The target is a YopX protein domain-containing protein, possibly just one domain of it: MDDNLKFRKWDKQAKTMSDVEVLDLRPGQTYTDNPVIMQSTGLRDVNSKEIYEGDILCTPTHYQVIMSDIDRWMDEFFEVKYSSQYGGFIVLPSNEYLSEGLYAGYDKDGFYHEYPKIVGNIYQNSELIDYV

The starting binder is an antibody Fv: VH: QVQLQQSDAELVKPGASVKISCKASGYTSTNSEIHWAKQKPEQGLEWIGYIDLDSDDTKYNEKFKGKATLTADKSSSTAYMQLNSLTSEDSAVYFCKRQGGSHWGQGTTLTVSS VL: DIQMTQSPASLSVSVGETVTITCRASENIRKYLAWYQQKQGKSPQLLVYAANELYDGVPSRFSGSGSGTQYSLKINSLQSEDFGSYYCQHYEGGSLTFGGGTRLEIK

Backbone model:
Amino acid sequence: MDDNLKFRKWDKQAKTMSDVEVLDLRPGQTYTDNPVIMQSTGLRDVNSKEIYEGDILCTPTHYQVIMSDIDRWMDEFFEVKYSSQYGGFIVLPSNEYLSEGLYAGYDKDGFYHEYPKIVGNIYQNSELIDYV
Amino acid sequence: QVQLQQSDAELVKPGASVKISCKASGYTSTNSEIHWAKQKPEQGLEWIGYIDLDSDDTKYNEKFKGKATLTADKSSSTAYMQLNSLTSEDSAVYFCKRQGGSHWGQGTTLTVSS
Amino acid sequence: DIQMTQSPASLSVSVGETVTITCRASENIRKYLAWYQQKQGKSPQLLVYAANELYDGVPSRFSGSGSGTQYSLKINSLQSEDFGSYYCQHYEGGSLTFGGGTRLEIK
Repeated sequence: MDDNLKFRKWDKQAKTMSDVEVLDLRPGQTYTDNPVIMQSTGLRDVNSKEIYEGDILCTPTHYQVIMSDIDRWMDEFFEVKYSSQYGGFIVLPSNEYLSEGLYAGYDKDGFYHEYPKIVGNIYQNSELIDYV
Repeated sequence: QVQLQQSDAELVKPGASVKISCKASGYTSTNSEIHWAKQKPEQGLEWIGYIDLDSDDTKYNEKFKGKATLTADKSSSTAYMQLNSLTSEDSAVYFCKRQGGSHWGQGTTLTVSS
Repeated sequence: DIQMTQSPASLSVSVGETVTITCRASENIRKYLAWYQQKQGKSPQLLVYAANELYDGVPSRFSGSGSGTQYSLKINSLQSEDFGSYYCQHYEGGSLTFGGGTRLEIK
């Protein structure tokens, strides 16, 4: 596990993602851009890229349905979120812990999936996420 | 395109046996598993098992062992399901389907009347 | 065993209306859910699998959604050929369970 106190920011006006070098919390500071701050999870994807809040993961999953012609690989997309309710980082929409899905192999229902890969984030790639 | 033709509806008495057929036409010999399922009105579909038309290999849902017997005639590309010791609980529509195919058989209605 | 509770049991609607059919699972089924259409006297036909994946050849007016224990099938701009029965189905690597069904009738 790397250092857990890493952040990145989304600049709403410039529409850019950048690393946070300094987080200034002193009273009386004025911020003209009001950035969105995202915490590193301390966990890494299949390519050893560090996973942050707001990242979108792609998990290739093999579906086979008995008594059908469904036997295909499908890409599943998940948003990484911190949840105070769950006390840690989860993925949406399933509300499962992020750490429990970082493997390649058979899930509890017998479907195989590959190790998740970061493919974007909710600010730059919102089209990859299809909620409800 | 593979077509599946099932035998006609059956009306039988309790304690009898019945044999339902499923003829496949237009298929090649690759991946020749024929699956069977039971559907009662307003209930979910239950998987019974399969038979491979080429090898005669079978697998059964444990619930249907002793109730159902799956056989095949490779020369006619026909799968058969025999249901034994019939009771009213066996009244249902029975479907066949080739694994990997898109189309189901048309269904065979079995009515067990006391 | 997982129970699938489907609602409504029947629905009378007109062509052109939008319809939503719901299915509730007794426990988290993690989007391993399919929707089937069954016309009178016909076999089931797959519409949606993996909760929201449209089967090839199914018109885009059909859509599935949901996660966890709550799932829906939506039919936008209903067509005359859409009348019939609809079933949700939970599947996993070794078993299938159907919901009780929804009969969709012309008003």

The site combines strand residues, among them Tyr63, Arg72, Met74, Glu96, Asp107 and Phe111, with loops that include Val65 through Ile70 and Lys108 and Asp109. Target residues carry no prefix, while binder residues are marked H: (heavy chain) or L: (light chain) and numbered sequentially along each chain. At the outset, the heavy chain meets Ile66, Met67 and Ser68, and the light chain covers the rest.

Every structure and binding effect described here is a computational prediction, not a measurement. Each step mutates the best design so far, called the incumbent, and is compared with it.

The first step is H:p.Gly101Asp + L:p.Glu92Tyr, and this form of the binder is predicted to grip the target less tightly. In the starting design, H:Gly101 of CDR-H3 only grazes Ser68 and Asp69, while L:Glu92 of CDR-L3 sits near the like-charged Asp109. The variant has no reliable pose. A new carboxylate beside Asp69 could be repelled, but neither mutation can be blamed individually. Both are dropped.

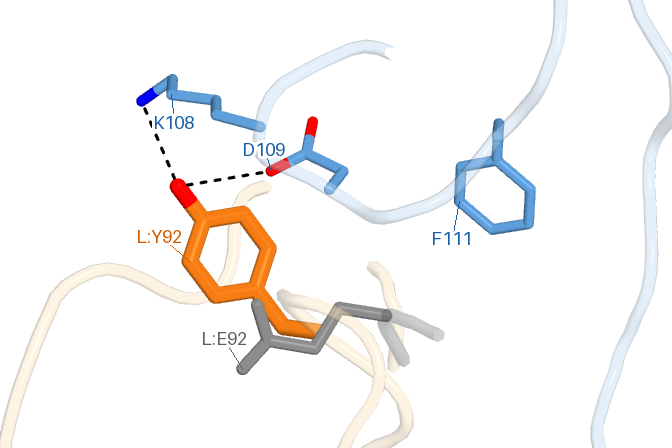
L:p.Glu92Tyr near Lys108, Asp109 and Phe111, with the old side chain gray, the new one orange and target residues blue. Throughout, dashed lines are the polar contacts of just the one model drawn; a bond that most other predictions lack is treated as absent in the text.

Carrying L:p.Gly93Arg, the binder is predicted to be no different in strength from the incumbent. This CDR-L3 position keeps its backbone-to-backbone hydrogen bond with Asp109, and the arginine adds packing on Gly110. There seems to be room for a long side chain, but this one forms no salt bridge. Glycine stays.

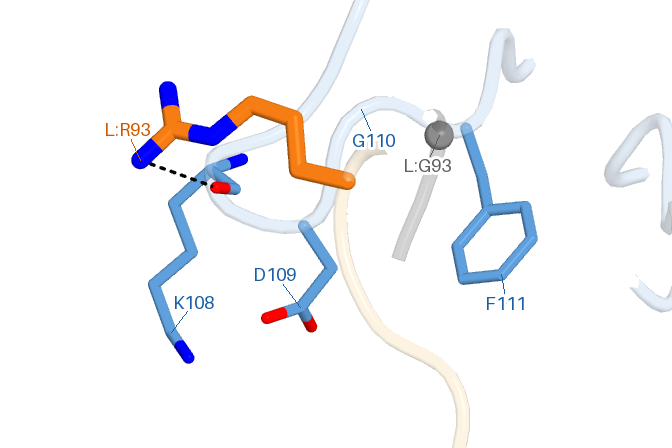
L:p.Gly93Arg beside Asp109, Gly110 and Phe111.

With H:p.Gly100Leu + L:p.Tyr49Pro, the modelled association deteriorates sharply. H:Gly100 of CDR-H3 had a backbone hydrogen bond with Ser68. The framework residue L:Tyr49 lay against Ile70, Arg72 and Met74, hydrogen-bonding to Arg72. No trustworthy pose emerges for the variant. Proline offers neither the aromatic face nor the hydroxyl, and leucine may crowd the loop, so either could contribute. The pair is discarded.

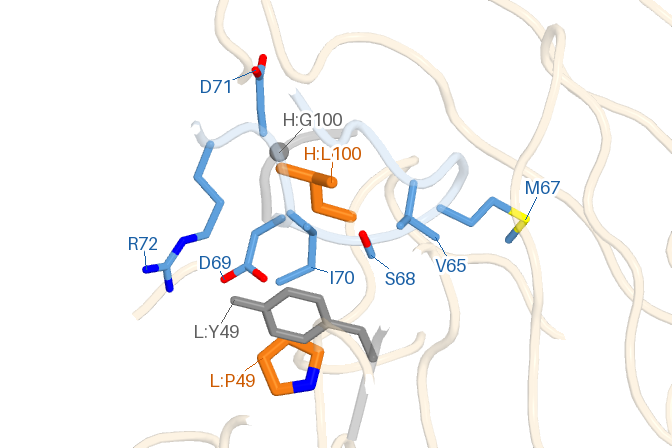
H:p.Gly100Leu + L:p.Tyr49Pro laid onto the earlier design's pose, near Ser68, Ile70 and Arg72.

The binder with L:p.Glu92Pro is expected to bind about as avidly as the incumbent. Proline removes the negative charge near Asp109 and rests against Asp109 and Phe111, while L:Ala50 gains contact with Met74. These changes look helpful yet bring no clear benefit, suggesting that the like-charge pairing costs little. Glutamate remains.

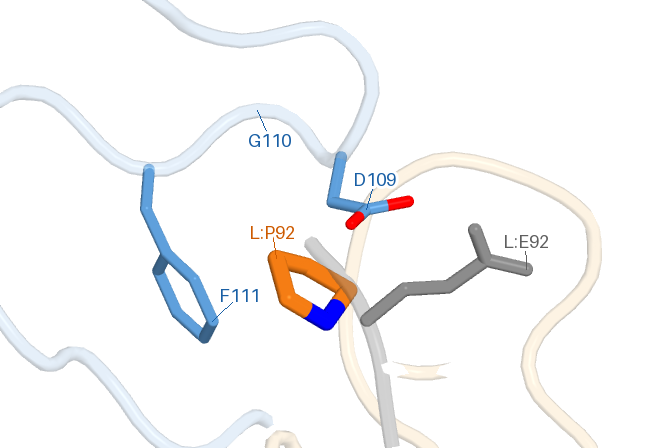
L:p.Glu92Pro beside Asp109, Gly110 and Phe111.

The binder bearing L:p.Lys31Arg + L:p.Tyr32Arg is predicted to stick better than the incumbent. Both positions lie in CDR-L1. L:Lys31 had no steady contact, whereas L:Arg31 reaches Pro93. L:Tyr32 packed on Tyr63, Asp109 and Phe111 and hydrogen-bonded to Asp107. L:Arg32 still lies against both aromatic rings, hydrogen-bonds to Tyr63, and forms salt bridges with Glu76, Asp107 and Asp109. Nearby, L:Asn28 gains a hydrogen bond to the Ser94 backbone.

Arginine suits an acidic patch bordered by rings, because its flat, charged guanidinium group can both pack and pair with carboxylates. That is a plausible explanation, although the mutations are not tested apart. Both enter the new incumbent.

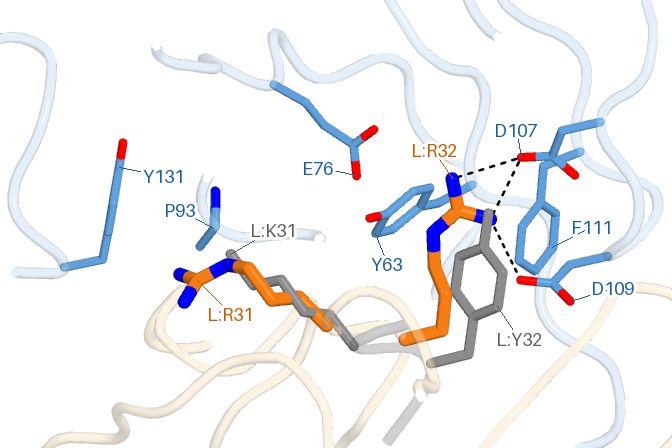
L:p.Lys31Arg + L:p.Tyr32Arg with Tyr63, Glu76, Pro93, Asp107, Asp109 and Phe111.

The H:p.Gly101Lys form grips the target about as tightly as the incumbent in the prediction. Where glycine hardly reached the target, lysine leans on Asp69 without making a salt bridge, and L:Ser67 loses its contact with Pro93. Placing opposite charges near each other does not guarantee that they pair. The mutation is not kept.

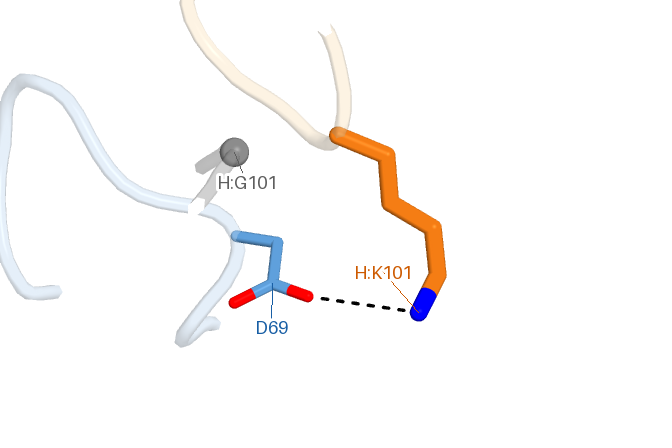
H:p.Gly101Lys next to Asp69.

Carrying H:p.Arg98Pro, the binder is probably no stronger or weaker than the incumbent, as computed. Neither residue at this CDR-H3 position makes steady contact with the target. The backbone bond between H:Gly100 and Ser68 disappears, perhaps because proline reshapes the loop, but at no evident cost. Arginine stays.

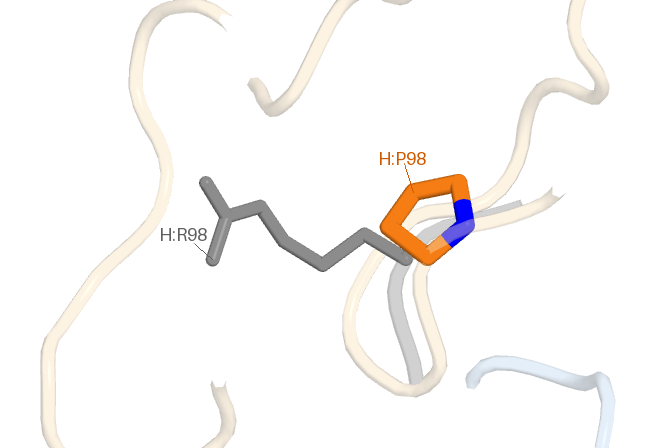
H:p.Arg98Pro, with no target residue close enough to be drawn.

With H:p.Gly100Asn + L:p.Tyr91Pro, the predicted association seems to hold. Asparagine gives up the backbone bond to Ser68 and only brushes Ser68 and Asp69. In CDR-L3, L:Tyr91 packed on Tyr63, Val65 and Phe111, and proline retains just Tyr63.

The pose also shifts. H:Gln99 takes over the Ser68 bond, H:Lys97 bonds to the Met67 backbone, and L:Arg30 trades Glu96 for Glu76, while L:Asn28 lets go of Ser94. Gains may be offsetting losses, so this does not show that either original residue is dispensable. The incumbent stands.

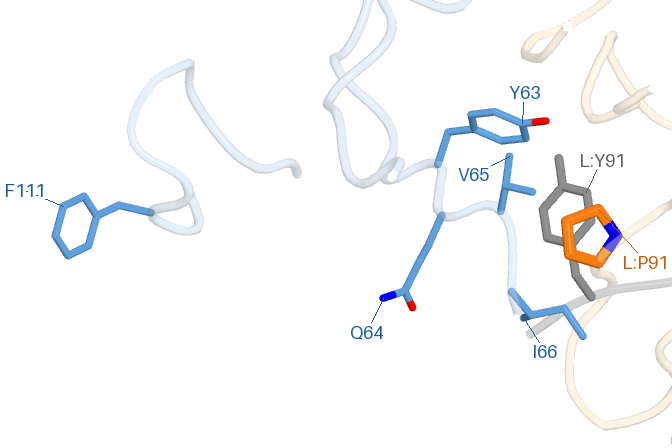
L:p.Tyr91Pro near Tyr63, Val65 and Phe111.

The binder with L:p.Gly93Lys should, by prediction, bind more avidly than the incumbent. Lysine preserves the backbone bond with Asp109, lays its aliphatic stem against Gly110 and Phe111, and hydrogen-bonds to Gln64. Elsewhere, H:Lys97 gains a bond to the Met67 backbone and H:Ala37 loses touch with Met67.

Arginine at this position reached neither Gln64 nor Phe111, so fit probably matters more than positive charge alone, though arginine was tried before CDR-L1 changed. L:Lys93 is carried forward.

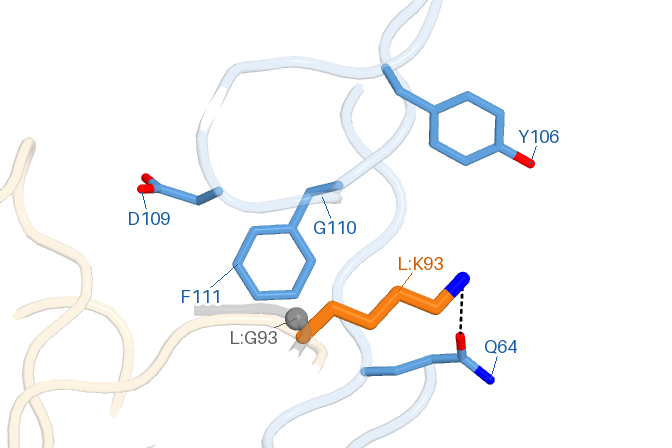
L:p.Gly93Lys among Gln64, Asp109, Gly110 and Phe111.

The binder bearing L:p.Arg30Tyr is computed to stick worse than the incumbent. In CDR-L1, L:Arg30 formed salt bridges with Glu96, Asp107 and Asp109. Tyrosine keeps the packing on Glu96 and Lys108 but cannot supply those ion pairs. The H:Lys97 bond to Met67 and the L:Ser67 contact with Pro93 also go. Lost charge complementarity is the likeliest cause, and arginine is retained.

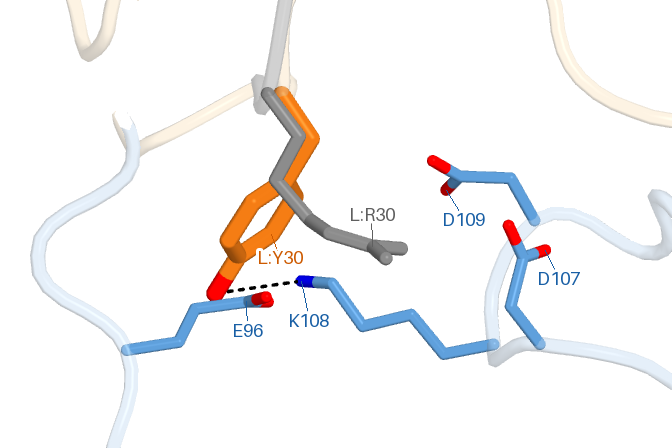
L:p.Arg30Tyr near Glu96, Asp107, Lys108 and Asp109.

The L:p.Leu96Ala form is predicted to grip the target more tightly. Leucine at this CDR-L3 position touched Ile66 and Met67, whereas alanine touches only Ile66, and L:Lys93 now packs against Gln64 as well as bonding to it. The contacts do not fully explain the gain, though removing bulk may let the neighboring loops settle together. This variant becomes the incumbent.

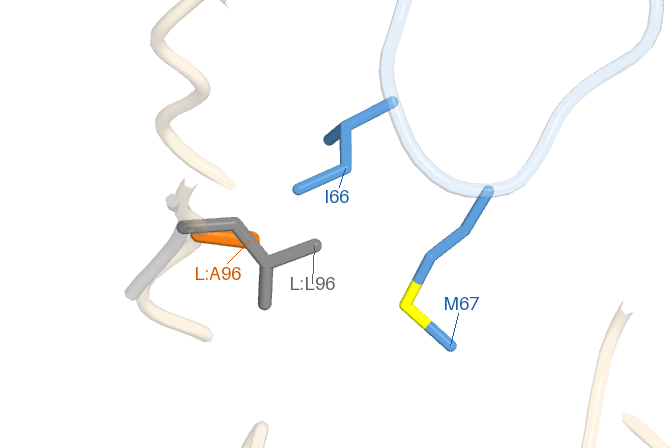
L:p.Leu96Ala beside Ile66 and Met67.

Carrying H:p.Gly101Ala, the binder is expected to match the incumbent in strength. Alanine, like glycine, merely skims Ser68 and Asp69, and the H:Lys97 bond to the Met67 backbone is lost with no clear penalty. Together with the lysine result, this suggests a peripheral position with little to offer. Glycine stays.

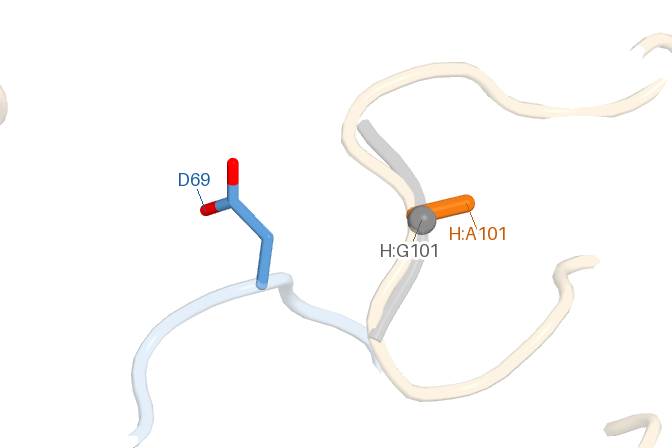
H:p.Gly101Ala near Asp69.

With L:p.Tyr91Val, the association seems to deteriorate in the model. The tyrosine spanned Val65, Ile66 and Phe111, but the shorter valine reaches only Val65. New polar contacts appear, from L:Asn28 to Lys108, L:Arg30 to Glu76 and L:Ala50 to Tyr63, yet apparently fail to compensate. The ring probably fills a hydrophobic space in this pose, whereas proline was tolerated alongside another mutation and a shifted pose. Tyrosine is kept.

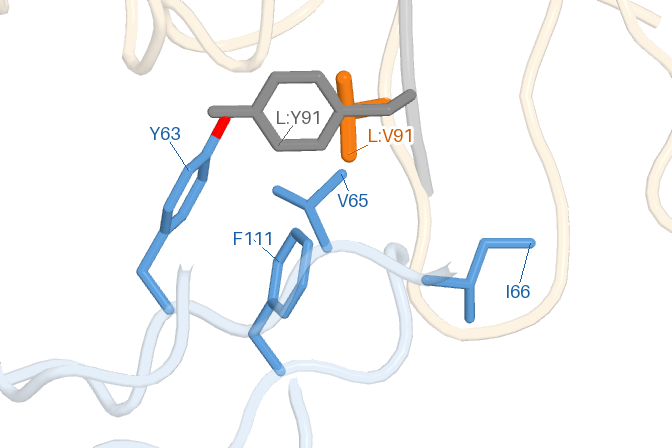
L:p.Tyr91Val near Tyr63, Val65, Ile66 and Phe111.

The binder with L:p.Arg30Tyr, now on a background containing L:Ala96, is expected to bind less avidly than the incumbent. This time tyrosine hydrogen-bonds to Glu96 besides packing on Glu96 and Lys108. The salt bridges to Glu96, Asp107 and Asp109 again vanish, and L:Lys93 loses its packing on Gln64. A neutral hydrogen bond appears to be a poor substitute for a cation here, and arginine remains.

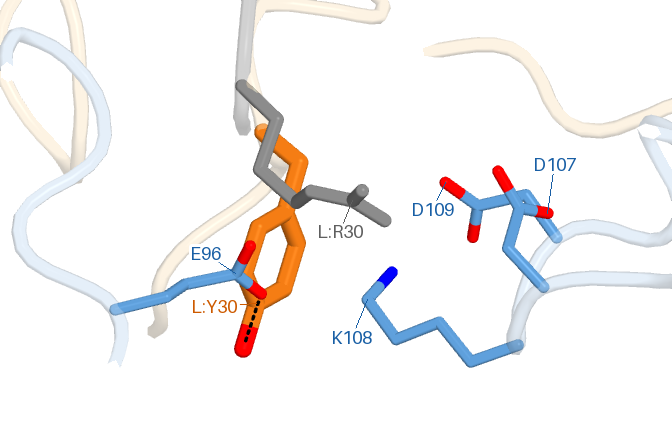
L:p.Arg30Tyr with Glu96, Asp107, Lys108 and Asp109.

The binder bearing H:p.Gly100Ser + L:p.Ala96Pro is predicted to stick worse than the incumbent. Serine loses the backbone bond with Ser68 and scarcely reaches Asp69, while proline contacts Ile66 just as alanine did. H:Ala37 regains Met67, but the H:Lys97 bond to Met67, the L:Ser67 contact with Pro93 and the L:Lys93 packing on Gln64 are lost. Both mutations restrict backbone freedom and might disturb their loops, but their effects cannot be separated. Neither is adopted.

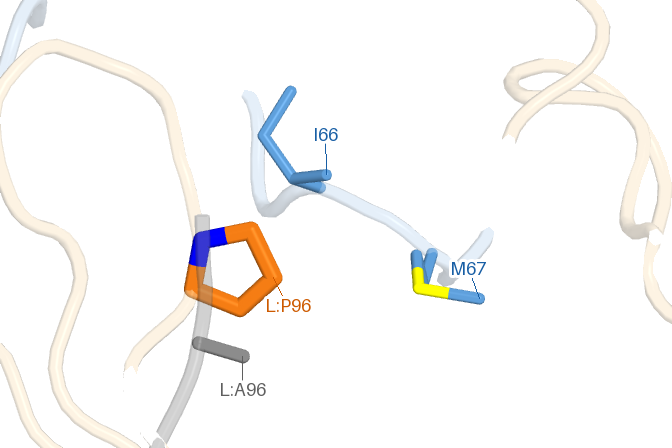
L:p.Ala96Pro beside Ile66 and Met67.

The best design overall therefore carries L:p.Lys31Arg + L:p.Tyr32Arg + L:p.Gly93Lys + L:p.Leu96Ala, with the heavy chain unchanged. Its predicted binding is far better than that of the starting design, although the modelled interface is only moderately certain.

Its sequence is: VH: QVQLQQSDAELVKPGASVKISCKASGYTSTNSEIHWAKQKPEQGLEWIGYIDLDSDDTKYNEKFKGKATLTADKSSSTAYMQLNSLTSEDSAVYFCKRQGGSHWGQGTTLTVSS VL: DIQMTQSPASLSVSVGETVTITCRASENIRRRLAWYQQKQGKSPQLLVYAANELYDGVPSRFSGSGSGTQYSLKINSLQSEDFGSYYCQHYEKGSATFGGGTRLEIK

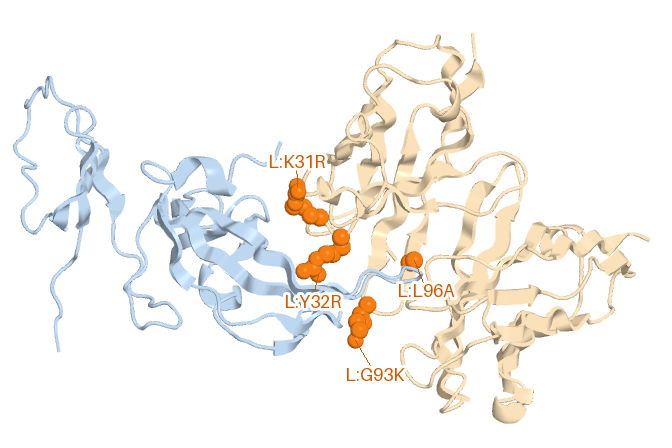
The whole final complex, with the target pale blue, the binder pale orange and the side chains that differ from the start as orange spheres.

What does this target want from a binder? The predictions favor positive charge facing Glu76, Glu96, Asp107 and Asp109, supplied by L:Arg30 and L:Arg32, the latter introduced together with L:Arg31. In CDR-L3, they favor the aromatic L:Tyr91 against Val65, Ile66 and Phe111, a slender L:Lys93 reaching Gln64, and a small L:Ala96 beside Ile66.

The remaining interface is supported more by modelled contacts than by isolated mutations. L:Tyr49 and L:Tyr55 cover the surface around Ile70. H:His35, H:Trp47 and H:Trp104 surround Ile66 and Met67, while H:Lys97, H:Gln99 and H:Gly100 hydrogen-bond to the backbone of that target loop.

The predictions argue against exchanging L:Arg30 for a neutral ring or shrinking L:Tyr91 to valine. Proline at L:49 or L:96, leucine or serine at H:100, aspartate at H:101 and tyrosine at L:92 all deserve caution, though each fared poorly only as half of a pair. The single mutations tried at H:98, H:101 and L:92 offer no predicted gain.